# Side-chain replacements in a minibinder against a Yx(FWY)xxD lipoprotein

The target is a lipoprotein from Pseudomonadota that carries a Yx(FWY)xxD motif, and the sequence used may represent only one domain.

Target sequence: MQLLRVSTALTALLLSTTVLAADAPPASSPLKSAHGVLVNSSGMTVYTYDKDAAGSGKSSCVETCARNWPPVTAGSAALAEPWSVVTREDGSKQLAHKGKPLYTFIKDKKEGDKTGDGVGGAWHVVTDPAR

The site consists mostly of loops, bordered by helical residues, and mixes lysines with aromatic and small side chains. The starting design, a 91-residue minibinder, met it mainly through its fourth helix and the loop that follows.

Starting binder: VEELVEIVREYLRRRDLKKVIEYAEKARKEAKTEEEFMMLFKVLKEAMEKAKEWKNPDFGFETNSIMVKADDKYEELMKRIGKEPPQVFNF

Structure prediction before any mutation:
């Protein structure tokens, strides 16, 4: 009976599944999570744009679009997945997450504002805050 | 402004998107009162919902741009009368 209990204790596979570290961004993540979404260094919500195909290396929101949806500037630090850098047409460096360039929205006024989410059916928060 | 908003709504029903943008921009330029801005915001929200329904992100961008500019004017109005403007981007 006790030897069978030792065998069932090997269901400690739960130990590996209880480490939901996949919920947390890497320690070197360039952005943090707040209020259930990714935010920039100022605490402002970031968004993806559906016209930016993942991994295309293109940032489609230019001119007036970029005035209203400012690109998130990439720093100089080396990045690991899911983070990357897109070079915009003006030579500036934009941060990308899972291959999609990131933006803020000028009508968000404070940390916690998510007023750009769902705009035109094309703008989306990043709701995987640990990642 | 009310007439222009109804013209926008009619062109939205017809799916004449260039005319929607043209008359929405005219309404934005003419709007001066809180009531006029509210009418304009309402029709712009209707247009953005149609952009979502039609999967037309370019139309969604155009209507959002007009709404951002309209809100800039509305915020200036609310400052002048000593009121805090409500958030109008609440879809």
């Amino acid at each position: 009976m006790q030897l069978l209990r030792v065998s069932t204790a090997l269901t400690a596979l739960l130990l590996s599944t209880t480490v939901l570290a996949a919920d947390a961004p890497p320690a070197s993540s360039p952005l943090k999570s707040a209020h259930g979404v990714l935010v920039n260094s100022s605490g402002m919500t970031v968004y993806t744009y559906d016209k930016d195909a993942a991994g295309s290396g293109k940032s489609s929101c230019v001119e007036t679009c970029a005035r209203n949806w400012p690109p998130v500037t990439a720093g100089s630090a080396a990045l690991a997945e899911p983070w990357s850098v897109v070079t915009r047409e003006d030579g500036s460096k934009q941060l990308a997450h899972k291959g999609k360039p990131l933006y803020t929205f000028i009508k968000d006024k404070k940390e916690g504002d998510k007023t750009g989410d769902g705009v035109g059916g094309a703008w989306h928060v990043v709701t995987d805050p640990a990642r | 402004v009310e007439e222009l908003v109804e013209i926008v709504r009619e062109y939205l029903r017809r799916r004449d998107l260039k005319k929607v943008i043209e008359y929405a921009e005219k309404a934005r330029k003419e709007a001066k009162t809180e009531e006029e801005f509210m009418m304009l915001f309402k029709v712009l929200k209707e247009a953005m919902e149609k952009a979502k329904e039609w999967k037309n992100p370019d139309f969604g961008f155009e209507t959002n741009s007009i709404m951002v500019k309209a809100d800039d004017k509305y915020e200036e109005l609310m400052k002048r009368i000593g009121k805090e403007p409500p958030q109008v981007f609440n879809f």

All structures here were modeled, and the effects on binding are estimates that have not been tested by experiment. Each mutant was built from, and compared with, the best design so far, called the parent. Every replacement was in the binder.

## Asparagine in place of Ser65

Asparagine in place of Ser65 was a predicted gain for binding. On helix 4, the serine had only grazed the target's Thr64 and Asn68. The asparagine formed a hydrogen bond with Asn68, probably because its longer side chain brought a polar group within reach. This mutant became the parent.

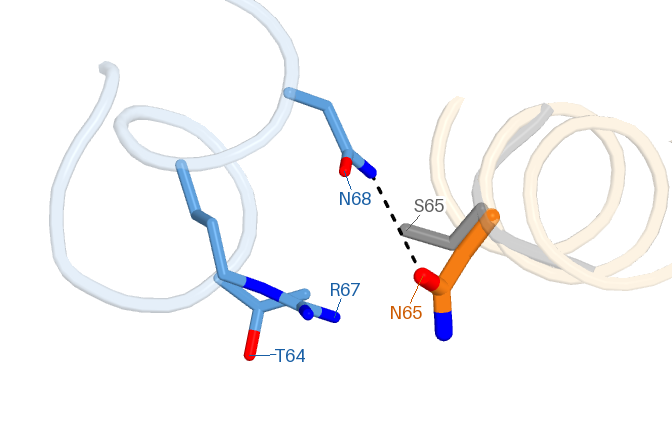
Asparagine (orange) in place of Ser65 (gray), with the target's Thr64, Arg67 and Asn68 (blue). The close-ups each come from a single predicted structure, whose polar contacts are dashed; a bond that most other predictions lack is treated as absent in the text.

## Glutamate in place of Gln87

Glutamate in place of Gln87 rendered the binder far less potent at binding the target, according to the prediction. The glutamine, in the binder's final loop, had rested against the target's Thr115, whereas the mutant could not be placed reliably on the target. Glutamate keeps nearly the same shape and adds a negative charge, and the contacts did not explain so large an effect. The parent was kept.

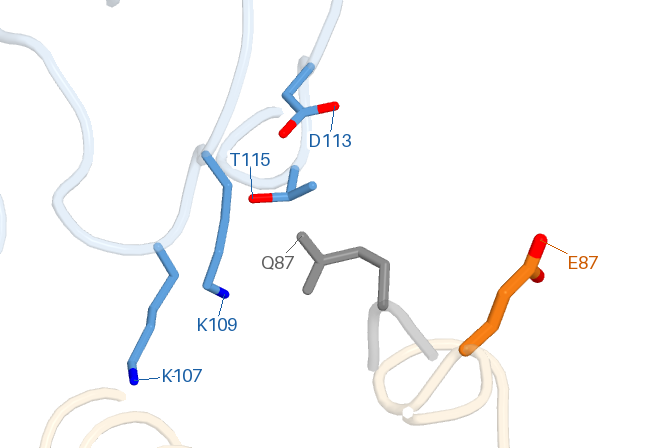
Glutamate in place of Gln87, overlaid on the parent's pose, with the target's Lys107, Lys109, Asp113 and Thr115.

## Alanine in place of Val68

In the mutant with alanine in place of Val68, the modeled interaction with the target was greatly weakened. From helix 4, the valine had nestled among the target's Asn68, Phe105, Ile106 and Lys107. No dependable complex emerged with alanine, whose lone methyl group probably left this hollow underfilled. Valine stayed.

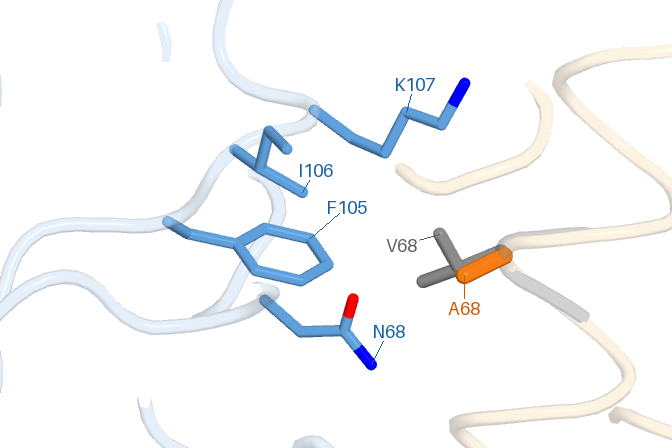
Alanine in place of Val68, overlaid on the parent's pose, with the target's Asn68, Phe105, Ile106 and Lys107.

## Leucine in place of Phe89

Leucine in place of Phe89 was predicted to leave the binder much less able to bind the target. This loop phenylalanine had lain against the target's Phe105, Lys107 and Thr115, and without it the binder's position became uncertain. Leucine is also hydrophobic, so the ring's size and flat face may have been what mattered. The replacement was dropped.

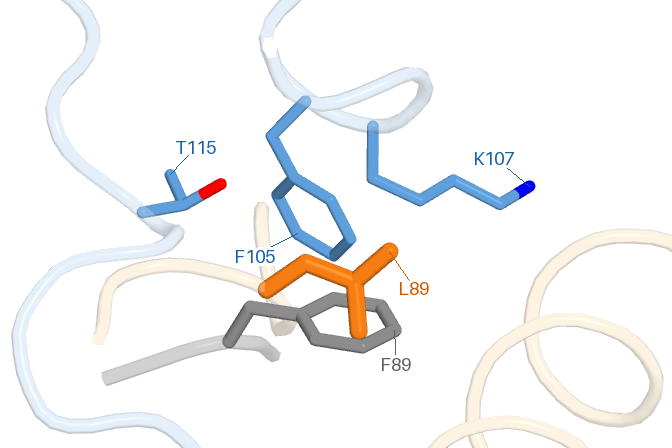
Leucine in place of Phe89, overlaid on the parent's pose, with the target's Phe105, Lys107 and Thr115.

## Valine in place of Asp71 and arginine in place of Gln87

Valine in place of Asp71, together with arginine in place of Gln87, was a large computed loss for binding. On helix 4, Asp71 had leaned on the target's Lys107 and formed a salt bridge with it, while Gln87 had touched the target's Thr115. The mutant had no trustworthy binding pose. Removing an acid and adding a base near the target's lysines could each have hurt, but their effects could not be separated. Neither was kept.

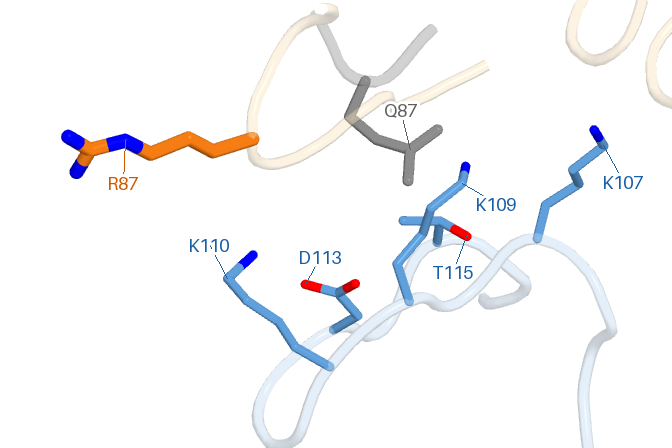
Arginine in place of Gln87, overlaid on the parent's pose, with the target's Lys107, Lys109, Lys110, Asp113 and Thr115.

## Phenylalanine in place of Asn65 and asparagine in place of Phe89

Phenylalanine in place of Asn65 and asparagine in place of Phe89 rendered the modeled binder much less potent at binding the target. No convincing complex was found. Phenylalanine could not reproduce Asn65's hydrogen bond to the target's Asn68, and a small amide was unlikely to cover the target's Phe105, Lys107 and Thr115 as Phe89 had. Either change might have accounted for the loss, and the parent stood.

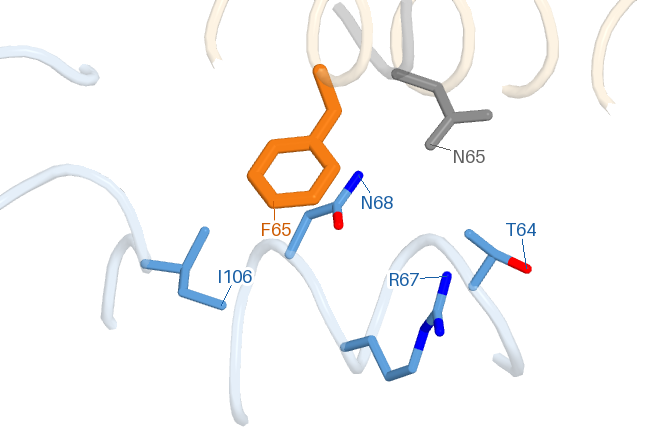
Phenylalanine in place of Asn65, with the target's Thr64, Arg67, Asn68 and Ile106.

## Histidine in place of Phe89

With histidine in place of Phe89, the predicted interaction with the target was sharply weakened. The phenylalanine's packing against the target's Phe105, Lys107 and Thr115 gave way to an uncertain pose. Histidine is flat and aromatic, but smaller and more polar. Taken with the leucine mutant, this suggested that the patch needed a ring that was both large and nonpolar. Phenylalanine remained.

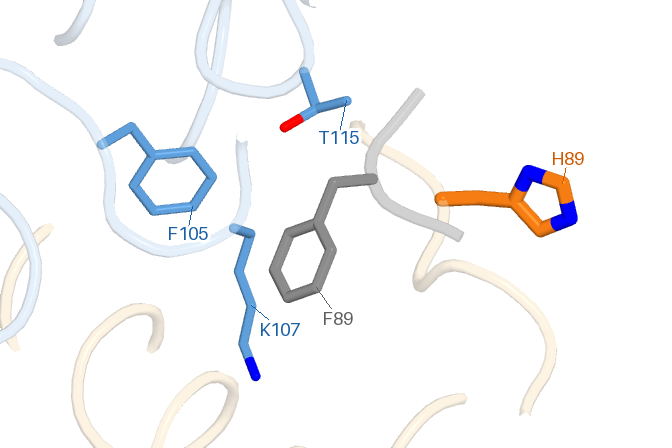
Histidine in place of Phe89, with the target's Phe105, Lys107 and Thr115.

## Glutamate in place of Asp58

The mutant with glutamate in place of Asp58 was expected to be far less able to bind the target. Asp58, early in helix 4, had formed a salt bridge with the target's Lys51. The mutant kept the charge, yet did not settle into a reliable pose. Its extra methylene may have put the carboxylate in the wrong place, although no contacts were available to confirm this. Aspartate was retained.

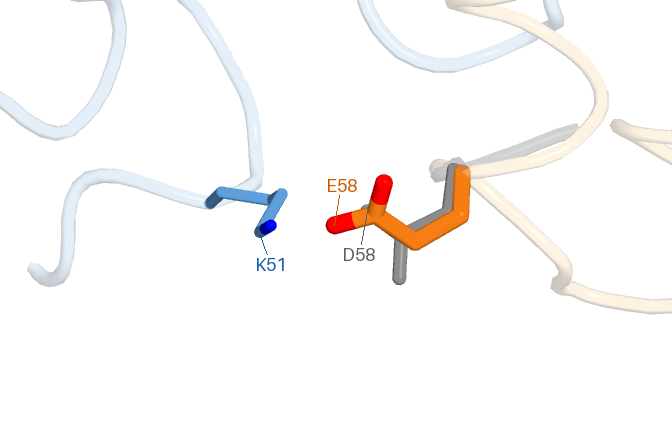
Glutamate in place of Asp58, overlaid on the parent's pose, with the target's Lys51.

## Leucine in place of Val68

Leucine in place of Val68 was a major loss for predicted binding. Valine had fitted against the target's Asn68, Phe105, Ile106 and Lys107, but the leucine mutant could not be positioned with confidence. Leucine branches one carbon farther from the backbone, which may have put its bulk where the hollow had little room. The parent was unchanged.

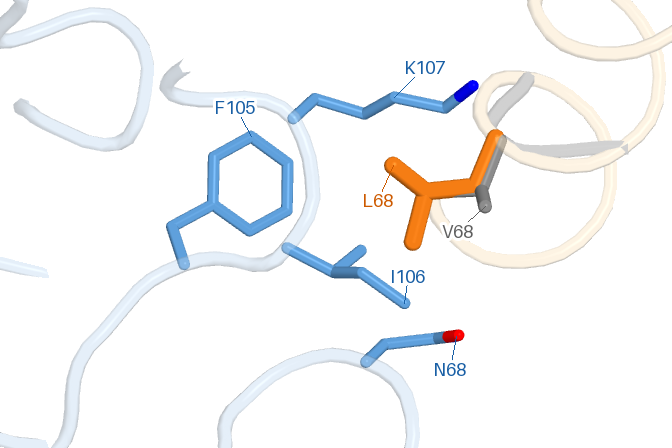
Leucine in place of Val68, overlaid on the parent's pose, with the target's Asn68, Phe105, Ile106 and Lys107.

## Asparagine in place of Phe61 and glutamate in place of Gln87

Asparagine in place of Phe61, combined with glutamate in place of Gln87, rendered the binder far more potent at binding the target in the prediction. On helix 4, Phe61 had lain against the target's Thr64 and Cys65. Asn61 instead packed against the target's Tyr49 and hydrogen-bonded to both Tyr49 and Trp123. Tyrosine and tryptophan carry polar groups that an amide can pair with and a phenyl ring cannot. Glu87 touched the target's Thr115, as the glutamine had.

Other contacts shifted too. The binder's Met48 reached the target's Val119, its Asn65 met the target's Thr64, and its Pro57 moved from the target's Lys51 to Tyr49. The binder's Asn64 lost a hydrogen bond to the target's Trp69.

Since Glu87 alone had been strongly unfavorable, Asn61 was the likelier source of the gain. It was never tried by itself, however, so the two may have acted together. Both were carried into the new parent.

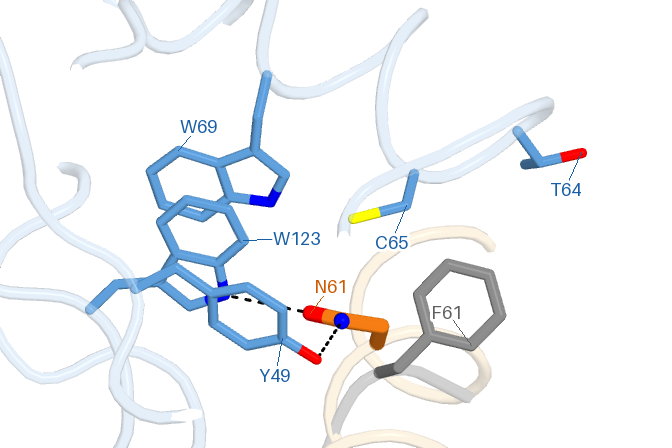
Asparagine in place of Phe61, with the target's Tyr49, Thr64, Cys65, Trp69 and Trp123.

## Lysine in place of Asn64 and lysine in place of Glu75

In the mutant with lysines in place of Asn64 and Glu75, both on helix 4, the computed interaction was severely weakened. Asn64 had sat against the target's Val119, and Glu75 had formed salt bridges with the target's Lys107 and Lys109. No credible pose remained. Charge reversal at binder position 75 could have caused repulsion, and the long lysine at 64 could have been crowded, but neither was examined alone. Both were discarded.

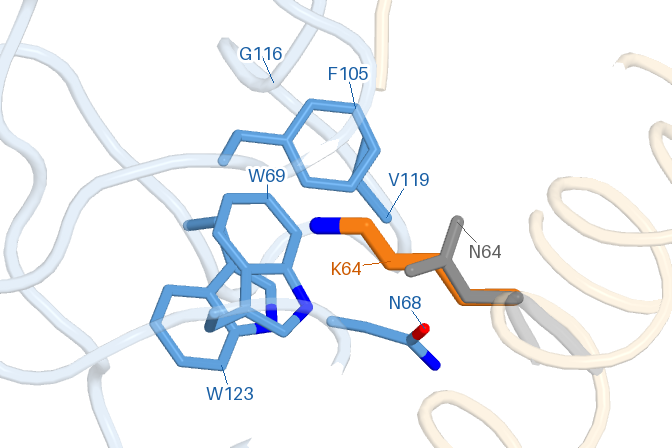
Lysine in place of Asn64, overlaid on the parent's pose, with the target's Asn68, Trp69, Phe105, Val119 and Trp123.

## Leucine in place of Met48 and proline in place of Asn64

Leucine in place of Met48, with proline in place of Asn64, left the binder much less able to bind, by the computed estimate. Met48, on helix 3, had covered the target's Val119 and Gly120, and Asn64 had also touched Val119. The mutant's placement was unreliable. Proline lacks the backbone NH needed within a helix and may have distorted helix 4, though leucine's shorter reach could also have contributed. The parent was kept.

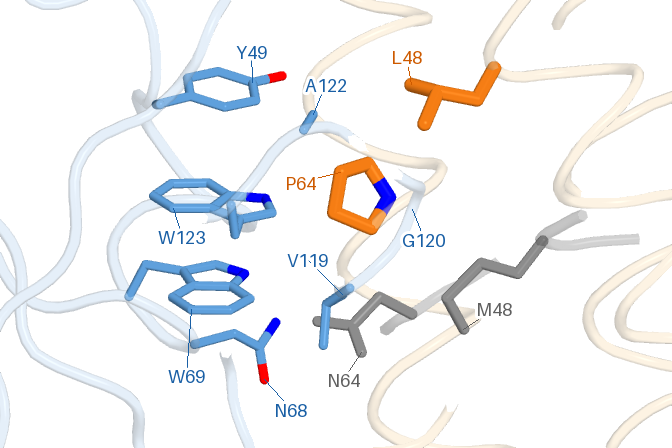
Proline in place of Asn64 and leucine in place of Met48, with the target's Tyr49, Trp69, Val119, Gly120 and Trp123.

## Leucine in place of Val68, alongside Asn61 and Glu87

Leucine in place of Val68 was a large predicted loss for binding in this parent too. Here a complex could be inspected. Leucine still touched the target's Asn68, Phe105 and Lys107, but no longer Ile106. Farther away, the binder's Glu75 lost its salt bridge to the target's Lys109, and the binder's Glu87 and Phe89 parted from the target's Thr115 and Phe105, respectively. A poor fit at one position appeared to have loosened neighboring contacts, and valine stayed.

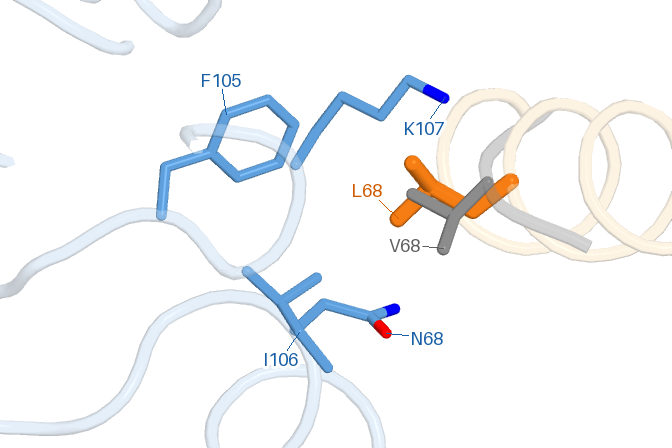
Leucine in place of Val68, with the target's Asn68, Phe105, Ile106 and Lys107.

## Leucine in place of Asn61 and leucine in place of Asn65

Leucines in place of Asn61 and Asn65 rendered the binder far less potent in its predicted binding. Asn61 had hydrogen-bonded to the target's Tyr49 and Trp123, and Asn65 to the target's Asn68 while touching Thr64. The mutant lacked a well-defined pose. Leucine resembles asparagine in outline but has no polar side-chain atoms, so lost hydrogen bonding was a plausible cause, with each position's share unknown. Both asparagines were retained.

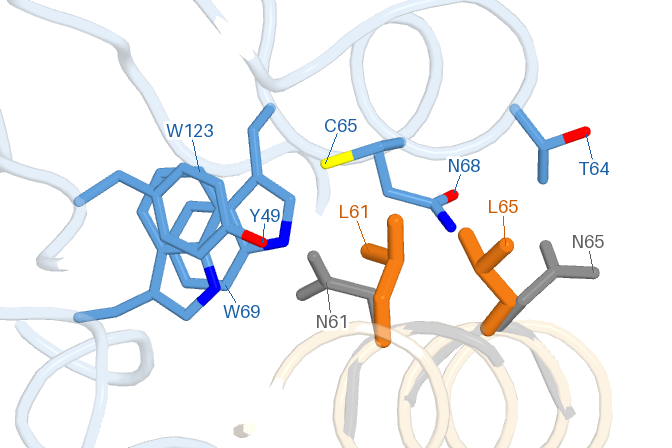
Leucines in place of Asn61 and Asn65, overlaid on the parent's pose, with the target's Tyr49, Thr64, Asn68 and Trp123.

## Isoleucine in place of Val68

With isoleucine in place of Val68, the modeled interaction with the target was essentially preserved. Isoleucine kept valine's contacts with the target's Asn68, Phe105, Ile106 and Lys107, and the binder's Pro57 regained contact with the target's Lys51. Isoleucine is as large as leucine but, like valine, branches at the beta carbon, which suggested that the hollow selected for shape. With no clear advantage, it was not carried forward.

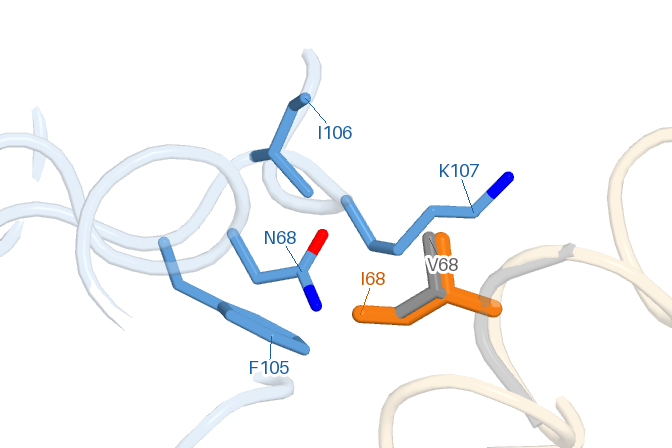
Isoleucine in place of Val68, with the target's Asn68, Phe105, Ile106 and Lys107.

## Glutamine in place of Asp58 and valine in place of Glu75

Glutamine in place of Asp58 and valine in place of Glu75 were predicted to leave the binder far less able to bind the target. Asp58 had paired with the target's Lys51, and Glu75 with the target's Lys107 and Lys109. Neutral side chains could not form those salt bridges, which may be why no reliable complex appeared, though the two effects could not be told apart. Neither replacement was kept.

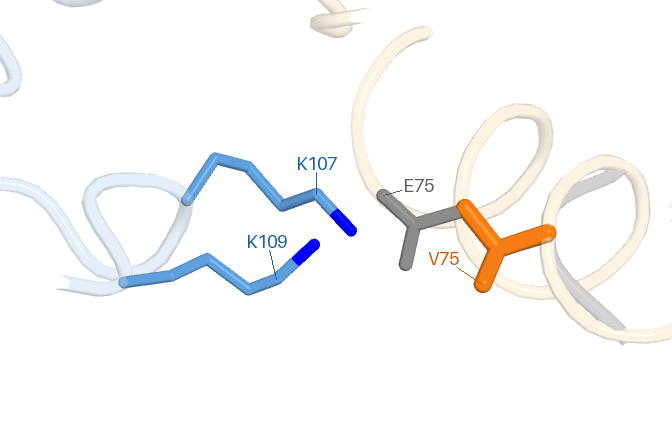
Valine in place of Glu75, overlaid on the parent's pose, with the target's Lys107 and Lys109.

## What this target wants from a binder

The best design carried asparagine in place of Ser65, asparagine in place of Phe61 and glutamate in place of Gln87. Its predicted binding was far better than the starting design's, and its interface was modeled with confidence.

Final binder: VEELVEIVREYLRRRDLKKVIEYAEKARKEAKTEEEFMMLFKVLKEAMEKAKEWKNPDFGNETNNIMVKADDKYEELMKRIGKEPPEVFNF

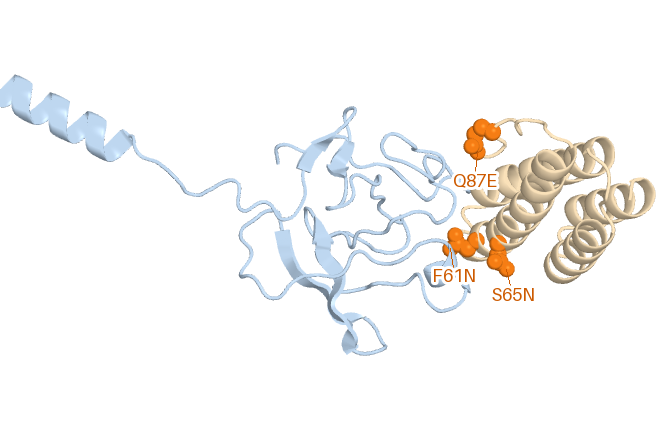
The final complex, with the target in pale blue, the binder in pale orange and the side chains that differ from the start as orange spheres.

The predictions favored small amides at binder positions 61 and 65, the first hydrogen-bonding to the target's Tyr49 and Trp123 and the second to its Asn68. Around the target's Phe105 and Lys107, they favored a beta-branched valine or isoleucine at binder position 68 and phenylalanine at 89. The binder's Met48, Asn64 and Phe91 covered the target's Val119, though none was varied alone.

Acids faced the target's lysines, with Asp58 at Lys51, Asp71 and Asp72 at Lys107, and Glu75 at both Lys107 and Lys109. Glutamate at binder position 87 was favored only in company with Asn61.

The predictions argued against alanine or leucine at binder position 68, leucine or histidine at 89, and glutamate at 58. On the weaker evidence of paired replacements, they also discouraged hydrophobic residues at 61 and 65, proline or lysine at 64, and removing or reversing the negative charges that met the target's lysines.